# Mutating a minibinder against Clostridium perfringens ribonuclease D

The target is ribonuclease D from Clostridium perfringens, or possibly one domain of it.

Target sequence: MSNNILYKRDLKKEDVDFILTKCKTISIDTETTGLDPLNDKLCLMQICAKDRVYVIQEINSHNSLNIKYLLSTNKVSKIFHHANFDLRFLMKALNTTDIKNVICTKVAYKLINGIKESSSLKDLIYKYLKIKLDKSQQTSDWSKLILNNNQLEYAINDVIYLETLWEHLKKELENKELLEIAYKCFDYLPINARLNNDGIDNIFIY

The starting binder has 78 residues: GKKKKLKFLVFIYPLDDDSDDDYKIYLVVIIVKIKEGDKEKEYNFEFYVKHDKDDPHAIDKVIKLANEAAEKLKELLQ

Here is the predicted structure of the unmutated complex.
């Protein structure tokens, strides 16, 4: 059972202290008004740290300094599923490119199984954890001032399983001798998100 | 007989804008979802928690109280 703490704009300093002293990893997801970080807005950020989920609305560069610090430090690993999407929105909303120590479960899965299989969060959580996620709120209106209980539950469920999912994927990467390559791929993810926000979609096209 | 499946959601809302100079106020909302066969019901239990404004462990104490309340509700609703 998670304890879900609802904030506007930022974490408290005490929350950052809890995370940095108690956690080696945290899990992050976002909800947005659309798919384009340049034209759409970041509505919600969820951070799962142990049995706590912080749910934060109204993140911005002026008032979200604790979140900005948390993203910029190497002291804790940040687990995403589809990191490029979330990183692009976070970079724009916080007016920063300084995000470090990223893990992406989608990239990890693709390294293990190739790009042809589905790598959606729902499919991976079912494959590895035998839990069926509800997708009914995926396209709901996240820009509302007051989110309903179904939206909140959906947002929480998208983040609470990521650490366990990563533990499974990490073991498979180790078994296939792909873990070192995976970490190099993860180190590139913030660079790729920055390039994408600058209008460079794929620097490797020839 | 019928089997009950209980699901608990705990939400904590710091009410910093409504807090006074001496105290921080937190709203705790516990949502209980009960399934019996095809029927599903949802109940809200709400209470306020008040702590000294400068207690750096206030959120930890609120979480502990929220979890204790949820466990009591689980015992009562089984």
């Amino acid at each position: 059972m998670s304890n879900n703490i609802l904030y506007k704009r930022d974490l408290k300093k005490e929350d950052v202290d809890f995370i940095l002293t108690k956690c080696k990893t945290i899990s992050i997801d976002t909800e947005t008004t659309g798919l384009d970080p340049l034209n759409d807005k970041l509505c919600l950020m969820q951070i799962c740290a142990k049995d706590r989920v912080y749910v934060i609305q109204e993140i911005n560069s002026h008032n979200s300094l604790n979140i900005k610090y948390l993203l910029s430090t190497n002291k804790v690993s940040k687990i995403f599923h589809h990191a490029n999407f979330d990183l692009r929105f976070l970079m724009k909303a916080l007016n920063t490119t300084d995000i470090k120590n990223v893990i992406c479960t989608k990239v990890a899965y693709k390294l293990i199984n190739g790009i042809k299989e589905s790598s959606s969060l729902k499919d991976l959580i079912y494959k590895y954890l035998k839990i069926k996620l509800d997708k009914s709120q995926q396209t709901s209106d996240w820009s509302k001032l007051i989110l309903n209980n179904n939206q909140l539950e959906y947002a929480i469920n998208d983040v609470i399983y990521l650490e366990t999912l990563w533990e499974h994927l990490k073991k498979e990467l180790e078994n296939k001798e792909l873990l070192e390559i995976a970490y190099k791929c993860f180190d590139y993810l913030p660079i790729n998100a920055r390039l994408n926000n600058d209008g460079i979609d794929n620097i490797f096209i020839y | 007989g019928k089997k009950k499946k209980l699901k608990f959601l705990v939400f904590i809302y710091p009410l910093d804008d409504d807090s006074d100079d001496d105290y921080k106020i937190y709203l705790v909302v516990i949502i209980v979802k009960i399934k019996e066969g095809d029927k599903e019901k949802e109940y809200n239990f709400e209470f306020y928690v008040k702590h000294d404004k400068d207690d750096p462990h206030a959120i930890d104490k609120v979480i502990k109280l929220a979890n204790e309340a949820a466990e009591k509700l689980k015992e009562l609703l089984q």

The site comprises the target's N-terminal strand, Asn3 to Lys8, the loop and helix that follow, Arg52 on another strand, and a helix bearing Asn149, Leu152, Glu153 and Ile156. The binder's first strand pairs with that N-terminal strand, its sheet meets the Asn149 helix, and its own helix lies against the target's Asn3, Ile5 and Arg52. All structures and binding effects here are computed, and none is measured.

Each variant is made from the working design, the best so far, and judged against it.

## I31Q/N67L

As far as predicted binding goes, I31Q/N67L is detrimental. Binder Ile31 rests against target Asn149, whereas glutamine only grazes Asn149 and Glu153. Binder position 67 makes marginal contact with target Met1 and Asn3 either way. Lost packing may contribute, but the mutations are not separated, and neither is kept.

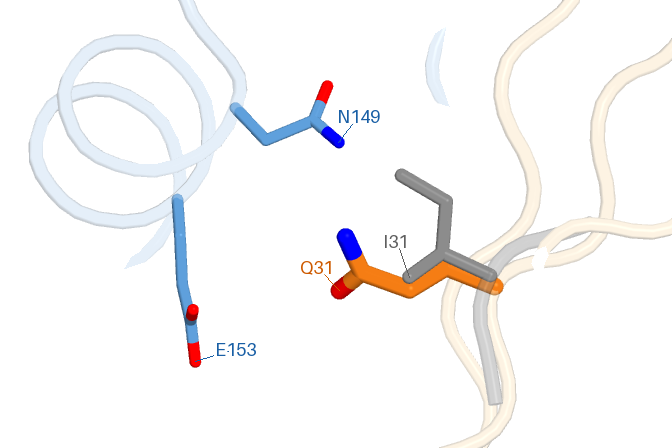
I31Q beside target Asn149 and Glu153, with the old side chain gray, the new one orange and target residues blue. These views use one predicted model apiece and draw its polar contacts as dashes; a bond that most other predictions lack is treated as absent in the text.

## P14D

With P14D, the modelled interaction is about as strong as before. Unlike proline, aspartate has a backbone NH, and it forms a main-chain hydrogen bond with target Leu6. It also pairs with target Lys12 and stays against Tyr7. Packing on target Ile5 disappears, as does the bond from binder Glu42 to target Asn149, so gains and losses may cancel. The proline stays.

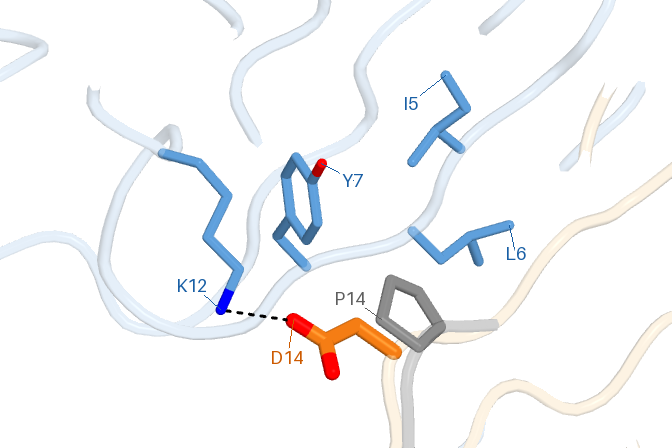
P14D with target Ile5, Leu6, Tyr7 and Lys12.

## K7R

The predicted effect of K7R on binding is neutral. Lysine and arginine both form a salt bridge from the binder's first strand to target Glu153, suggesting that either positive group serves. The working design keeps lysine.

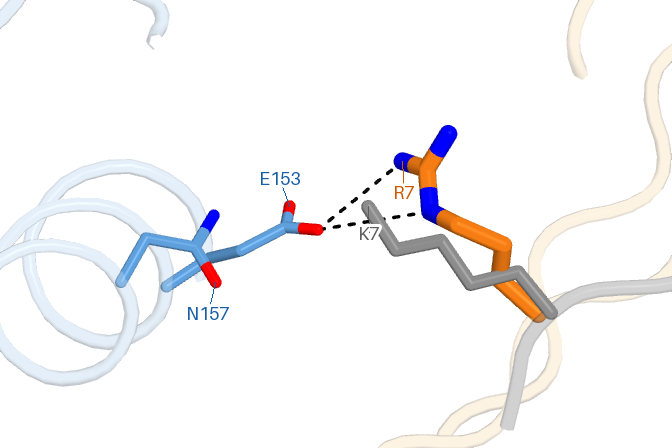
K7R near target Glu153 and Asn157.

## N67M

Binding after N67M is expected to be much the same. Methionine turns a glancing contact from the binder's helix into packing against target Asn3, and binder Phe8 settles against target Met1. These contacts apparently add little, and the mutation is left behind.

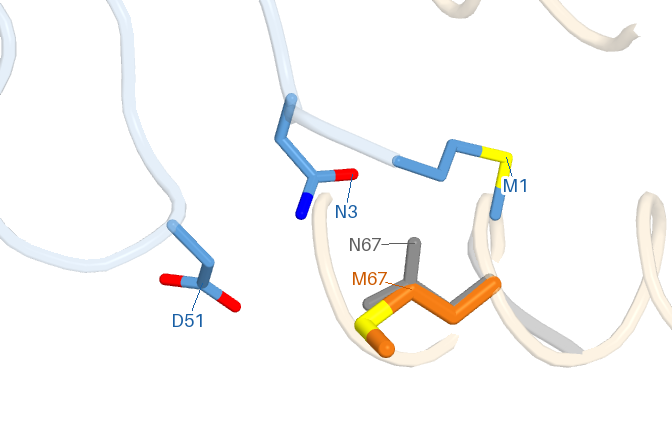
N67M with target Met1, Asn3 and Asp51.

## D16H/K33N/E42K/I63Y

For D16H/K33N/E42K/I63Y, the prediction is greatly reduced binding. Beforehand, binder Lys33 pairs with target Glu153, binder Glu42 bonds to target Asn149, and binder Ile63 lies against target Asn3 and Arg52; the binder's loop residue Asp16 has no steady partner. The variant cannot be placed reliably on the target, so the damage cannot be traced to one mutation. All are dropped.

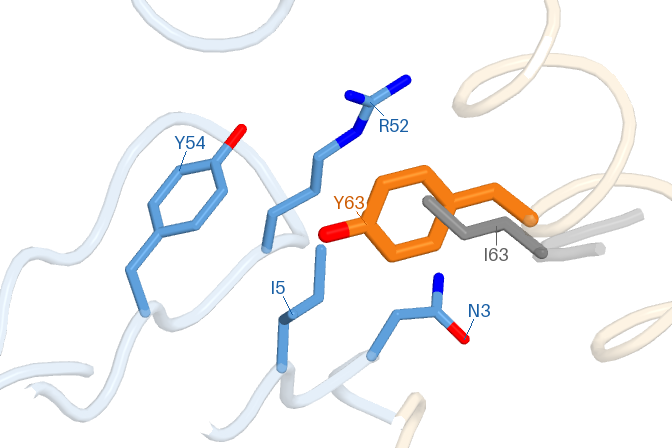
I63Y with target Asn3, Ile5, Arg52 and Tyr54.

## V10I/P56T

Compared with the working design, V10I/P56T produces tighter predicted binding. On the binder's first strand, Ile10 keeps valine's packing against target Met1 and its backbone bonds with Asn4. Binder loop residue Thr56, like the proline, only brushes target Glu14. The new contacts lie elsewhere: binder Lys24 pairs with target Glu14, and binder Asn67 hydrogen-bonds to target Asn3. A small shift in seating could explain this, though neither mutation can be credited alone. Both are carried forward.

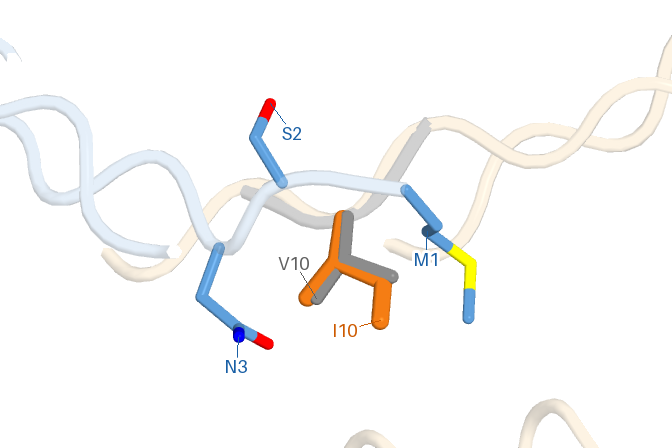
V10I beside target Met1, Ser2 and Asn3.

## F11G/I63T

For binding the target, F11G/I63T is predicted to be severely detrimental. Binder Phe11 spans Asn4 and Leu6 on the target's strand and Leu152 and Ile156 on its helix. Glycine removes that ring, while threonine puts a smaller, polar group where binder Ile63 meets target Asn3 and Arg52. Either loss could explain why no dependable bound arrangement emerges, and the pair is discarded.

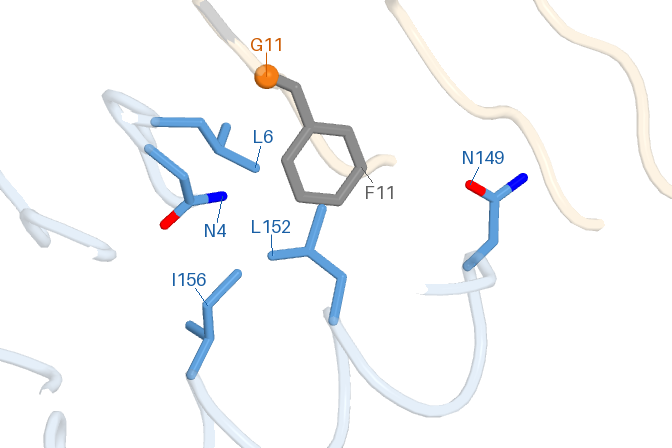
F11G with target Asn4, Leu6, Leu152 and Ile156.

## P14N

P14N reinforces the modelled interaction. Asparagine gives up proline's contact with target Ile5, keeps Tyr7, and extends the strand pairing through a backbone bond with Leu6. Binder Asp17 also gains a salt bridge to target Arg9. Aspartate makes the same backbone bond without benefit, so that bond is unlikely to be the whole explanation. A neutral amide may sit better beside the binder's acidic loop, although the two variants also have different backgrounds. P14N joins the working design.

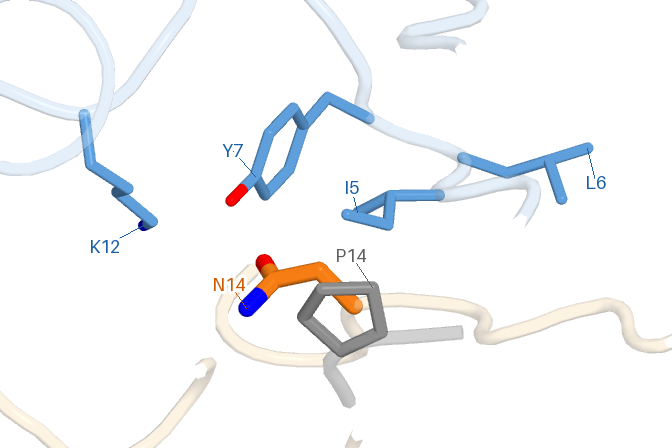
P14N with target Ile5, Leu6, Tyr7 and Lys12.

## I12T

The computed effect of I12T on binding is unfavorable. In the binder's paired strand, threonine preserves the backbone bonds to target Asn4 and Leu6 but loses isoleucine's packing against Ile5. Both side chains are beta-branched, so the cost probably lies in the missing nonpolar surface. Isoleucine is retained.

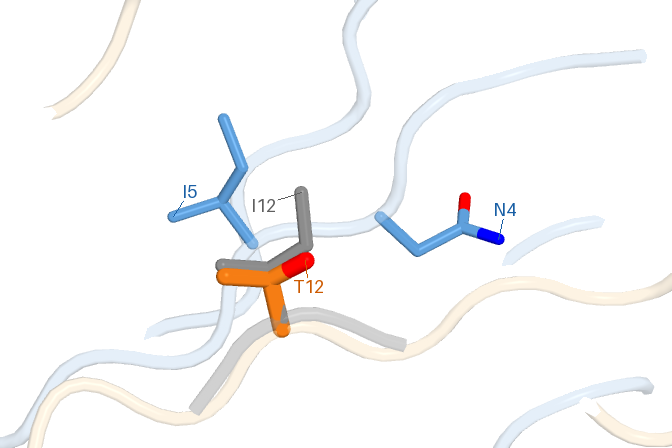
I12T beside target Asn4 and Ile5.

## K7R/D17L/I31T/D60Q

Predicted binding after K7R/D17L/I31T/D60Q is about the same. Arginine maintains the bridge to target Glu153, but D17L and D60Q remove those to target Arg9 and Arg52, and I31T loses its hold on target Asn149. In possible compensation, binder Glu42 bonds to that asparagine, and the backbone of binder Ala58 and Ile59 bonds to target Glu14. The set is not adopted.

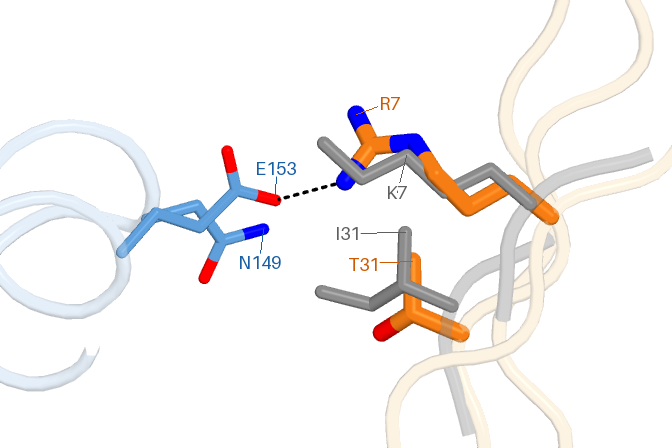
K7R and I31T with target Asn149 and Glu153.

## K5E

For K5E, the prediction is essentially unchanged binding. This position, early in the binder's first strand, has no lasting target contact with either charge, which probably explains the indifference. Lysine remains.

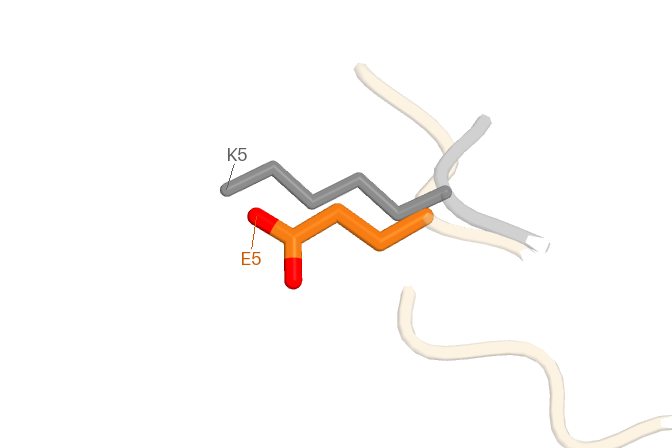
K5E, with no target residue near enough to draw.

## N44Q

Set against the working design, N44Q produces roughly equivalent computed binding. The longer amide reaches from the binder's third strand to hydrogen-bond with target Asn149, where asparagine has no steady contact. Such a bond may do little more than replace one to water, and the mutation is not kept.

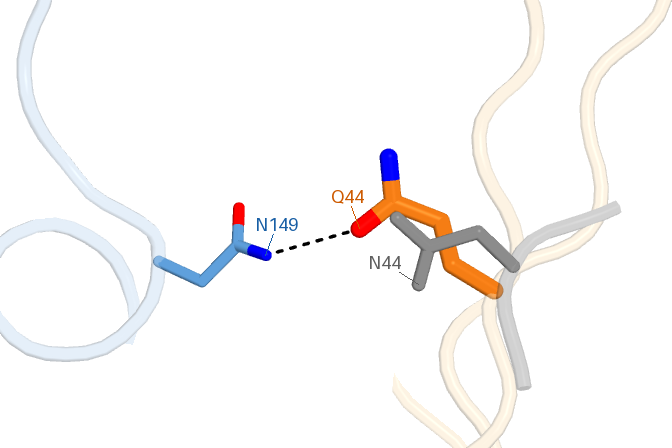
N44Q beside target Asn149.

## K7E/I12V/Y13K/D16E

Where modelled binding is concerned, K7E/I12V/Y13K/D16E is highly detrimental. No trustworthy placement results, leaving only the old contacts to reason from. K7E reverses the charge facing target Glu153, I12V trims the group against target Ile5, and Y13K removes the ring against target Leu6. D16E lengthens a loop side chain that by now pairs with target Lys12. Any of these could contribute, and none is retained.

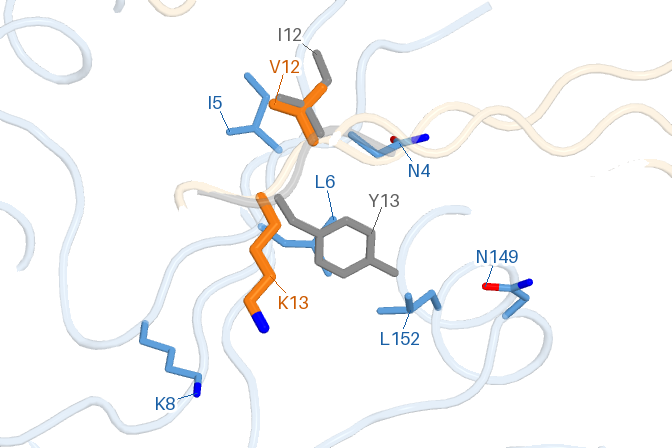
I12V and Y13K laid onto the earlier design's pose, near target Asn4, Ile5, Leu6 and Lys8.

## L9E/F11W/D16S/I31L

With L9E/F11W/D16S/I31L, the predicted interaction is badly undermined. Binder Leu9 lies against target Glu153; glutamate keeps that contact but brings like charges together, and the bridge from binder Lys7 is lost. Binder Trp11 retains the phenylalanine's partners except target Leu6, while binder Leu31 leaves target Asn149 and merely skims Glu153. Binder Ser16 releases target Lys12, but the loop adjusts: its Asp17 switches to that lysine and its Asp18 takes over target Arg9. Repulsion and a poorer aromatic fit are plausible causes, and the variant is set aside.

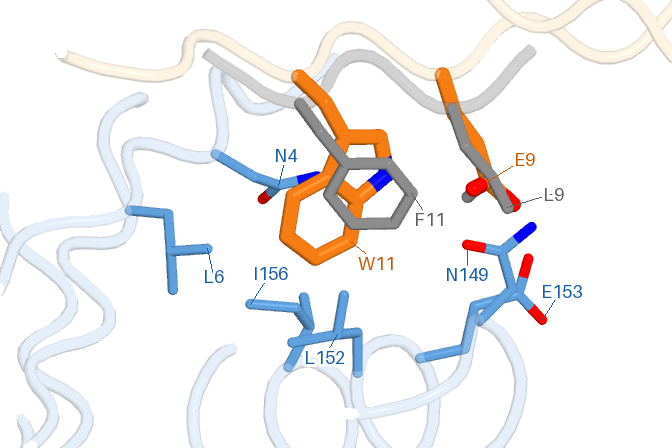
F11W and L9E with target Leu6, Leu152, Glu153 and Ile156.

## L9N/F11K

The expected effect of L9N/F11K on binding is strongly unfavorable. Binder Asn9 lacks leucine's contact with target Glu153. Binder Lys11 still touches target Leu152 and gains a hydrogen bond to Asn149, but abandons Asn4, Leu6 and Ile156. Binder Ile31 also comes off target Asn149. A polar bond seems a poor exchange for so much packing, and neither mutation is kept.

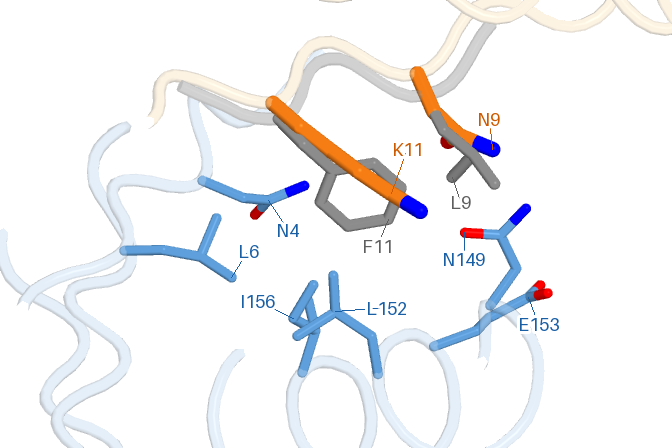
F11K and L9N with target Leu6, Asn149, Leu152 and Glu153.

## I63H

Binding after I63H is predicted to be far weaker. Replacing the isoleucine that sets the binder's helix against target Asn3 and Arg52 is enough to leave the complex without a convincing arrangement. The tyrosine and threonine variants end the same way, though alongside other mutations. The inference is that this spot suits an aliphatic group better than a polar one or a ring. Isoleucine stays.

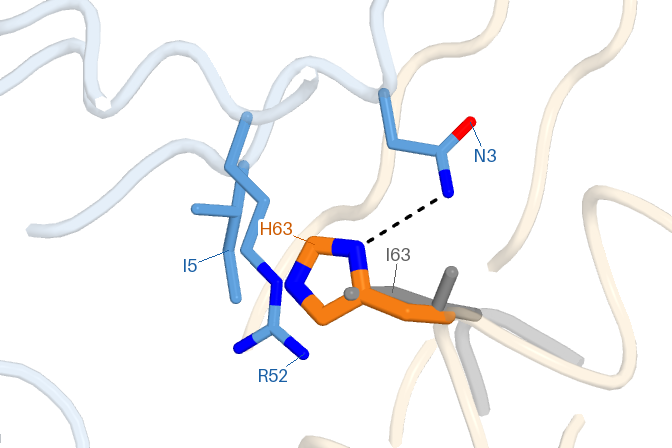
I63H with target Asn3, Ile5 and Arg52.

## I25N/Y48P/A58S/I59V

For I25N/Y48P/A58S/I59V, the prediction is improved binding. At the start of the binder's helix, Ser58 hydrogen-bonds to target Glu14 through both backbone and side chain, where alanine has no steady contact. Binder Val59 trades isoleucine's packing on target Ile5 for packing and a backbone bond with Glu14. The free NH groups of a helix's first turn suit a carboxylate, but similar backbone bonds appear in K7R/D17L/I31T/D60Q without net gain, so they may not suffice.

Binder Tyr26 also comes to rest on target Lys12. Binder strand positions 25 and 48 have no steady target contact before or after, though indirect effects are possible. The credit cannot be divided, and all four mutations are carried forward.

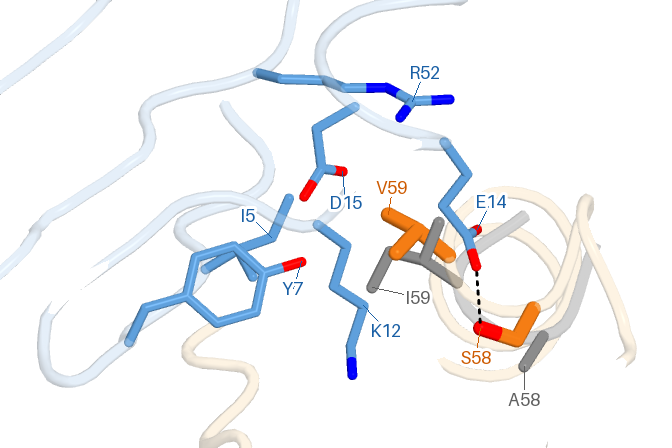
I59V and A58S with target Ile5, Tyr7, Lys12 and Glu14.

## I12L/V59K

Relative to the working design, I12L/V59K produces much looser predicted binding. Leucine changes the branching of the strand residue that covers target Ile5, and lysine replaces the compact valine against target Glu14. A positive charge might seem suited to that glutamate, yet the variant finds no reliable seat. Poor fit at either position could be responsible, and both mutations are dropped.

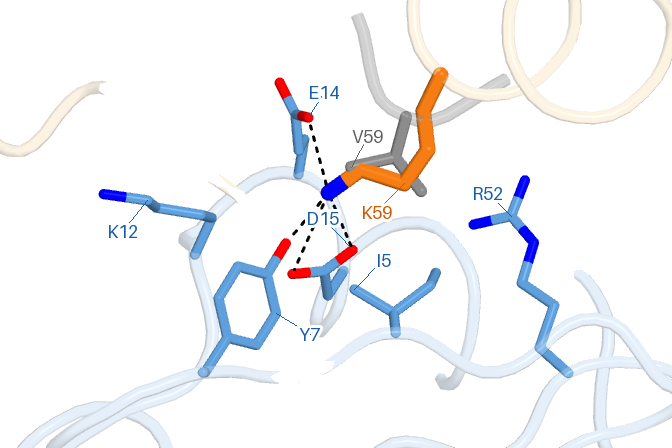
V59K with target Ile5, Lys12, Glu14 and Arg52.

## The final design and what the target wants

The best design overall carries V10I/P14N/I25N/Y48P/P56T/A58S/I59V. It is predicted to bind far better than the starting binder, with a confidently modelled interface.

Final sequence: GKKKKLKFLIFIYNLDDDSDDDYKNYLVVIIVKIKEGDKEKEYNFEFPVKHDKDDTHSVDKVIKLANEAAEKLKELLQ

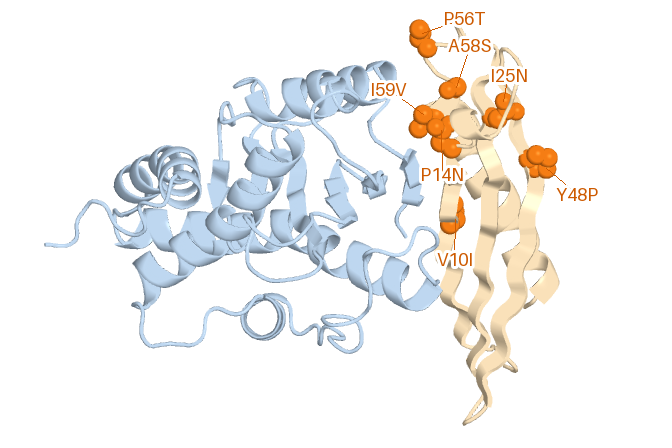
The whole final complex, with the target pale blue, the binder pale orange and side chains that differ from the start as orange spheres.

The predictions favor a binder strand whose positions 10, 12 and 14 pair with the backbone of target Asn4 and Leu6. Along it, they favor isoleucine at 12 covering target Ile5, asparagine at 14, and phenylalanine at 11 spanning the target's strand and helix, although position 11 is never changed alone. Binder Leu9, Ile10 and Tyr13 complete the packing.

On the binder's helix, the preference is for isoleucine at 63 and, on evidence from combined mutations, serine and valine at 58 and 59 beside target Glu14. Around the rim, the favored design sets positive side chains against target Glu153 and Glu14, and acidic ones against target Arg9, Lys12 and Arg52, though some of these bridges appear exchangeable for other contacts.

The models argue against threonine at binder position 12 and histidine at 63 and, less directly, against replacing binder Phe11 or placing acids opposite target Glu153. They favor preserving the nonpolar packing around the paired strands, since an extra peripheral contact often leaves predicted binding where it was.